Client: The target is a SnoaL-like polyketide cyclase from Actinomycetes. What is its binding site like?

Consultant: It is a largely hydrophobic patch of helices, strands and loops, bordered by charged residues. All structures and binding effects here are inferred by computation, not observed.

Client: The target sequence is: MQTERNKLLYRRWIEEMWHADPANMDQLAAELAAPGFVAHWPDREARGPEALAEMVRRGVSMFTDVKVAVEVGPLADGDLVSGRWVFRGSYNGELPGAPVAAGTEVVFAGIDVMRCADGKFVEYWVSSDGLEFMKQLGFTPKP

The starting minibinder is: SKALQKALEDAIRIFYTDPALGPDYSEEEVEEVVENVRQLKTESQIRKLLEYLYSIFGVPRPQ

Predicted structure:
């Protein structure tokens, strides 16, 4: 029951929050993440549900038509849940010097891990394929 | 600004040479990417990509 609840919470993170109306981001973040939520980055920690909302706002900021899906999992054990997700978005052209045109599809994947307590996320780690992201925006060495 | 552009180029060098990321890009290949990001013209564009690298991909912010 706890692991199934945690898997459902993870699917809301991927399938609901990443597709939410910007006006609802803060409410969804507070529904999914505890007040003591911590996102771990290599050089810092971001705290509180607002860290989750900011991640989504930043992640969609250069795209239209964003779709994020669970490709593998979610897998849960104890208080941890993890999945491999795939992000798809249509580049909105916001970087007018960039090598690719508006409308270019960007696809990249990642794996994240969430620790859960009392039906909410309390910790977050992620590894994302950022080089593939940059390659699809054209910021890559010539083959 | 020059400082913001330097921050982006430094972030690119960190990102493309991180041993955890797999590909072992040569110094020449990394400089090709640095040249590509120099084509971004405005501070707004530079800041947008830089903050994406920091905030989504976890490139360390400068001290």
């Amino acid at each position: 029951m706890q692991t199934e609840r945690n898997k459902l919470l993870y699917r809301r993170w991927i399938e609901e929050m990443w597709h939410a109306d910007p006006a609802n981001m803060d409410q969804l973040a507070a529904e999914l993440a505890a007040p003591g939520f911590v996102a771990h980055w290599p050089d810092r920690e971001a705290r509180g549900p607002e860290a989750l909302a900011e991640m989504v706002r930043r992640g969609v900021s250069m795209f239209t038509d964003v779709k994020v899906a669970v490709e593998v999992g979610p897998l849960a054990d104890g208080d941890l849940v993890s999945g491999r997700w795939v992000f798809r978005g249509s580049y909105n052209g916001e970087l007018p010097g960039a090598p690719v045109a508006a409308g270019t599809e960007v696809v990249f994947a990642g794996i994240d891990v969430m620790r859960c307590a009392d039906g909410k996320f309390v910790e977050y780690w992620v590894s994302s394929d950022g080089l593939e992201f940059m390659k699809q925006l054209g910021f890559t060495p010539k083959p | 600004s020059k400082a913001l552009q330097k921050a982006l180029e430094d972030a690119i060098r960190i990102f493309y040479t991180d041993p955890a990321l797999g590909p072992d890009y040569s110094e020449e290949e990394v400089e090709e990417v640095v040249e590509n990001v120099r084509q971004l013209k405005t501070e707004s564009q530079i800041r947008k990509l830089l903050e994406y690298l920091y905030s989504i991909f976890g490139v360390p912010r400068p001290q």

The first step is F15L, in binder helix 1, where phenylalanine touches target G130, L131 and M134. How does binding change?

Consultant: It boosts predicted binding and joins the parent sequence, the best design so far. Leucine keeps G130 and L131, while binder I12 and Y16 pick up M134. A smaller residue may let its neighbours settle closer.

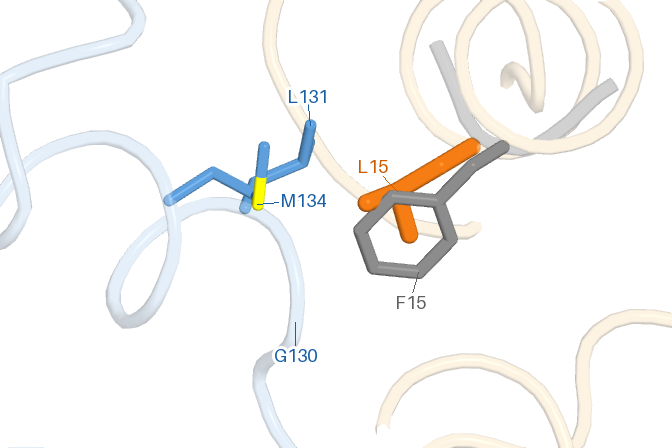
F15L beside target G130, L131 and M134, with the old side chain gray, the new orange and the target blue. Only one of the repeated predictions is pictured each time, with dashes for its possible hydrogen bonds; some don't hold up in repeat predictions, and the text doesn't count them.

Client: Binder I56, in helix 3, rests on target M55, R58 and G59. What does I56Y do?

Consultant: It loosens the modelled interaction, so I56 stays. Tyrosine hydrogen-bonds to the M55 and G59 backbones but loses R58. Its ring probably fits less well than compact isoleucine.

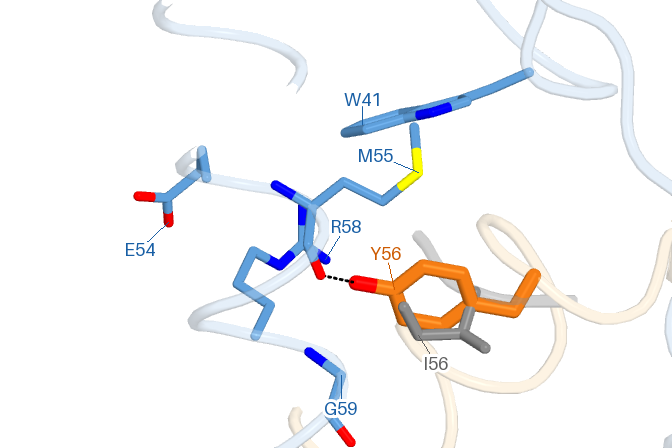
I56Y near target M55, R58 and G59.

Client: Binder loop residue R61 hydrogen-bonds through its backbone to target D43 and lies near target R44. Would R61D outcompete the parent sequence?

Consultant: Plausibly not; they look evenly matched in the predictions, and R61 remains. Aspartate makes no lasting contact. Relieving repulsion from R44 may offset the lost bond.

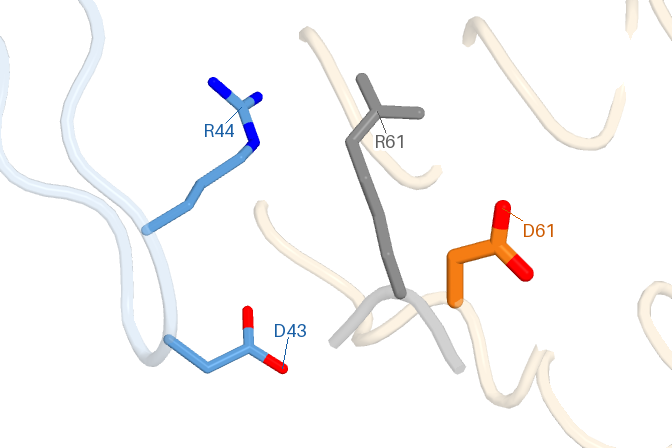
R61D near target D43 and R44.

Client: Binder L49, in helix 3, contacts target L95, F133 and M134. Does L49Y help or harm?

Consultant: It greatly harms predicted binding and is dropped. The variant cannot be placed reliably, so its contacts are unknown. Tyrosine may be too bulky and polar for this hydrophobic spot.

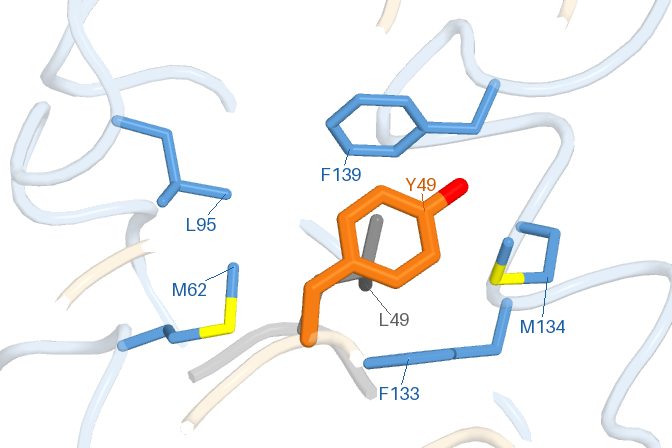
L49Y among target L95, F133 and M134.

Client: How does I56D change binding, replacing the isoleucine against target M55, R58 and G59?

Consultant: It erodes computed binding and is set aside. Aspartate forms a salt bridge with R58, which apparently cannot repay the lost nonpolar packing.

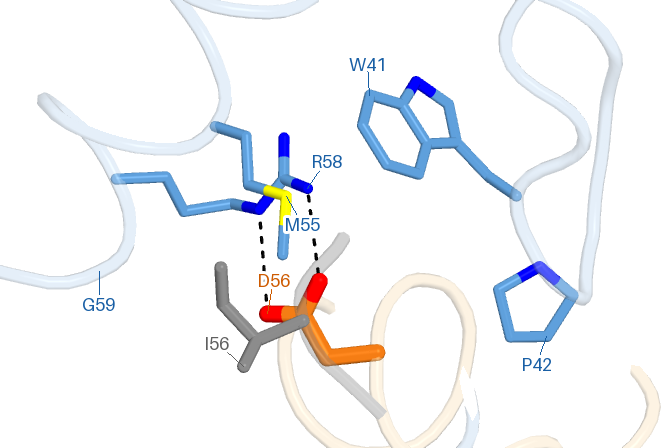
I56D beside target M55, R58 and G59.

Client: Binder loop residue L40 touches target G97. What does L40T do to the interaction?

Consultant: The predicted interaction loosens, so leucine stays. Threonine only grazes target P96, and binder K48 loses packing against target E94 and L95. The shorter side chain probably lacks the reach.

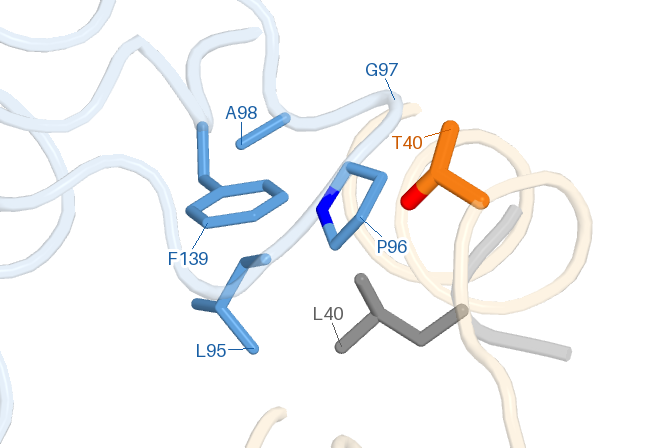
L40T near target L95, P96 and G97.

Client: Would L49K, replacing the leucine against target L95, F133 and M134, outcompete the parent sequence?

Consultant: No, it is expected to lose by a wide margin. No trustworthy arrangement emerges, but burying a charge is probably costly. Together with L49Y, this suggests a need for a moderately sized hydrophobic residue.

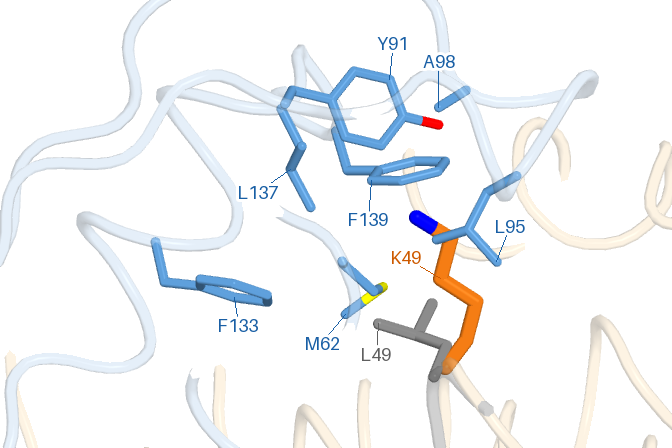
L49K laid onto the earlier design's pose, near target L95, F133 and F139.

Client: Binder F57, in helix 3, meets target F108, S128, D129, G130 and F133. Is F57H a help or a harm?

Consultant: It helps predicted binding and is carried forward. Histidine keeps F108, G130 and F133, adding hydrogen bonds to S128 and the G130 backbone. A polar ring seems to suit a spot offering both aromatic and polar partners.

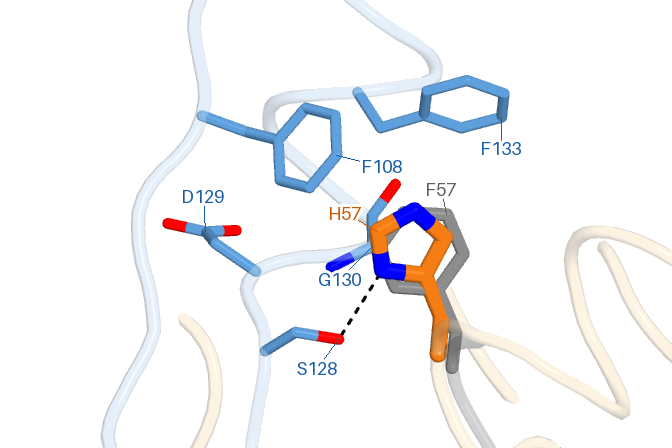
F57H among target F108, S128, G130 and F133.

Client: Binder I56 still touches target M55, R58 and G59, and its backbone now bonds to target S128. How does I56N affect binding?

Consultant: It sharply erodes modelled binding and is discarded. Asparagine keeps the S128 bond and adds one to the M55 backbone, but loses the packing. Again, polar bonds seem a poor substitute for isoleucine's fit.

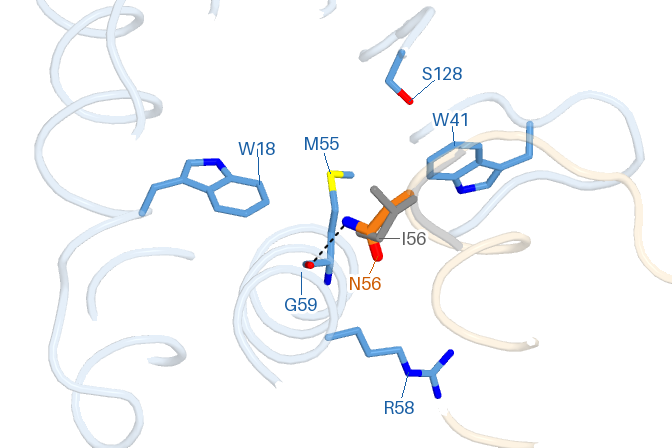
I56N near target M55, R58, G59 and S128.

Client: What does L40N do, replacing the leucine beside target G97?

Consultant: It loosens the computed interaction greatly, so L40 remains. Asparagine just brushes target P96, and binder N36 loses its bond to the target T140 backbone. As with threonine, a short polar residue may support this loop poorly.

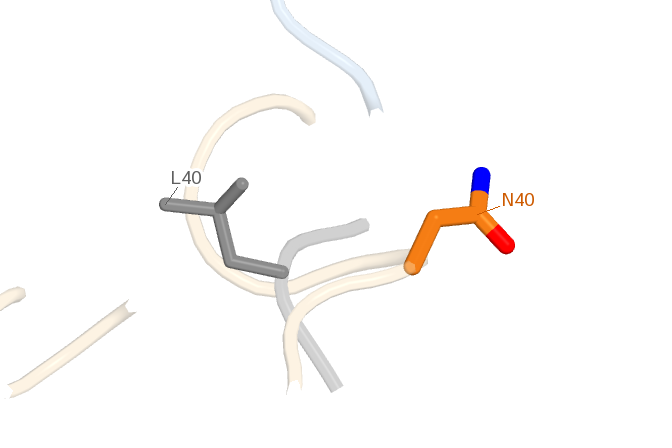
L40N with the old binder laid onto the new pose and no target residue close enough to draw.

Client: Binder K48, in helix 3, touches target S61, M62 and L95 and forms a salt bridge with E94. Would K48R outcompete the parent sequence?

Consultant: Probably not; they are predicted to be about level, and lysine stays. Arginine retains only the E94 contact, bridge included, suggesting that the charge matters most.

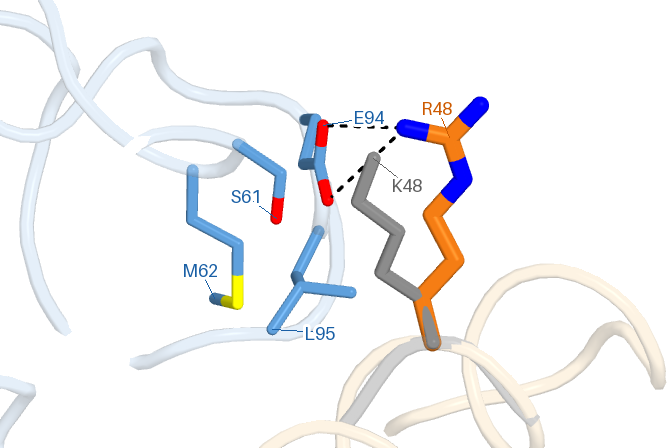
K48R beside target S61, M62, E94 and L95.

Client: Binder I12, in helix 1, leans on target M134. Plainly, does I12R help or harm?

Consultant: It harms expected binding severely and is rejected. Arginine finds no stable partner, binder L15 loses target G130 and M134, and binder Y16 loses target L131. The long, charged side chain probably disturbs this hydrophobic cluster.

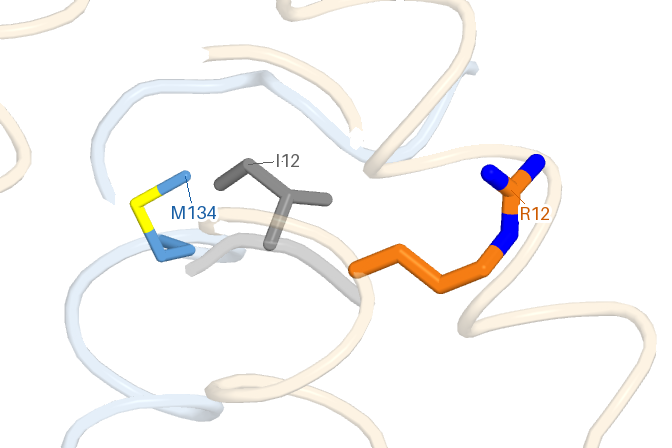
I12R near target M134.

Client: Binder N36, in helix 2, touches target F139 and bonds to the T140 backbone. How does N36F change binding?

Consultant: Predicted binding erodes, so asparagine stays. Phenylalanine still meets F139, but its side chain cannot make the hydrogen bond, which likely explains the loss.

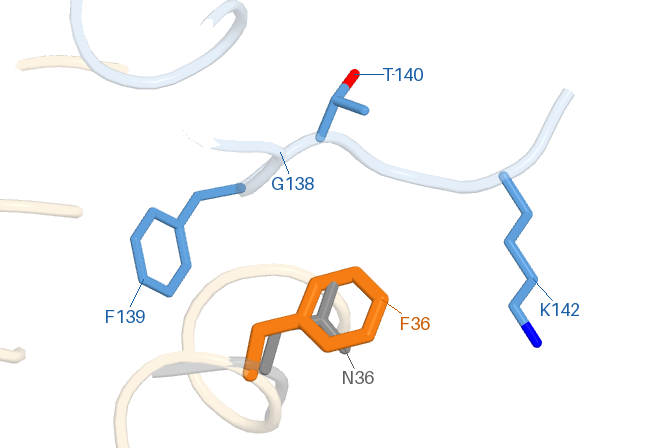
N36F beside target F139 and T140.

Client: Binder Q45, in helix 3, lies against target L95 and P96. What does Q45A do?

Consultant: It tightens the modelled interaction and enters the parent sequence. Alanine keeps L95, binder L40 shifts from target G97 to L95 and A98, and binder K41 gains a backbone-to-backbone hydrogen bond with P96. Removing bulk may let the two loops draw together.

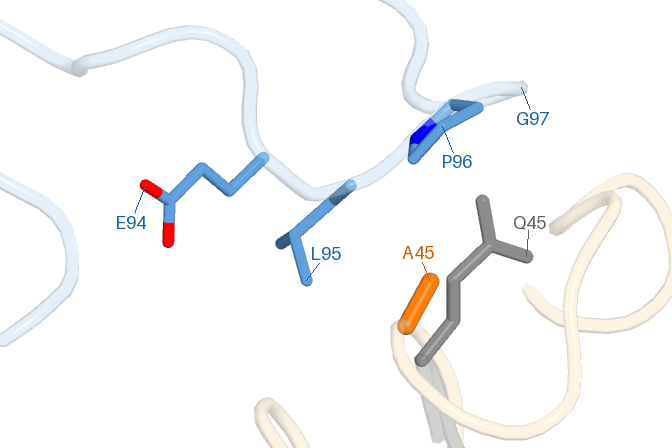
Q45A near target L95, P96 and G97.

Client: Binder I12 touches target M134, while binder loop residue P23 has no consistent contact. Would I12V/P23G outcompete the parent sequence?

Consultant: Yes, the predictions suggest it would, and both replacements are kept. Valine only skims M134, and glycine only skims target L131. These contacts do not explain the gain, and neither replacement can be credited alone.

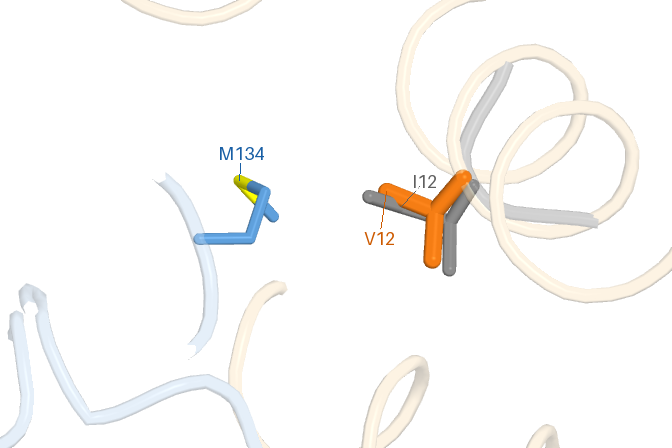
I12V beside target M134.

Client: Binder I56 contacts target M55, R58 and G59, binder H57 contacts target F108, G130 and F133, and both bond to target S128. Does I56Q/H57F help or harm?

Consultant: It harms predicted binding, so neither is kept. Glutamine makes only glancing contacts, and phenylalanine packs without histidine's hydrogen bond. Earlier steps suggest both could contribute, but this one cannot separate them.

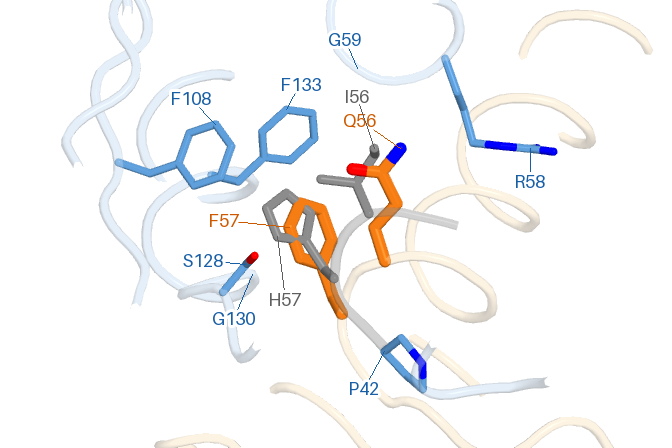
I56Q/H57F near target R58, G59, F108, S128 and F133.

Client: Which design comes out best overall?

Consultant: The one carrying I12V/F15L/P23G/Q45A/F57H. It is predicted to bind far better than the start, with a confidently modelled interface.

Its sequence is: SKALQKALEDAVRILYTDPALGGDYSEEEVEEVVENVRQLKTESAIRKLLEYLYSIHGVPRPQ

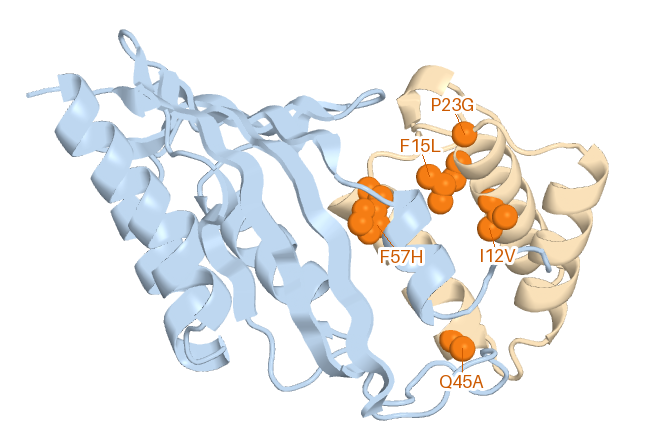
The whole final complex, with the target pale blue, the binder pale orange and side chains that differ from the start as orange spheres.

Client: What does this target want from a binder?

Consultant: The predictions favor a hydrophobic core on binder helix 3: leucine at 49 against target L95, F133 and M134, and isoleucine at 56 against target M55, R58 and G59. Beside them, they prefer histidine at 57 to bond with target S128, and a small residue at 45. Lysine or arginine at 48 can pair with target E94.

Elsewhere on the binder, they favor leucine at 15 by target G130 and L131, leucine at 40 by target L95 and A98, and asparagine over phenylalanine at 36. Binder Y16, V33 and Y52 also contact several target residues, though no step tests them.

They argue against tyrosine or lysine at 49, arginine at 12, short polar residues at 40, and trading the packing at 56 for hydrogen bonds or a salt bridge.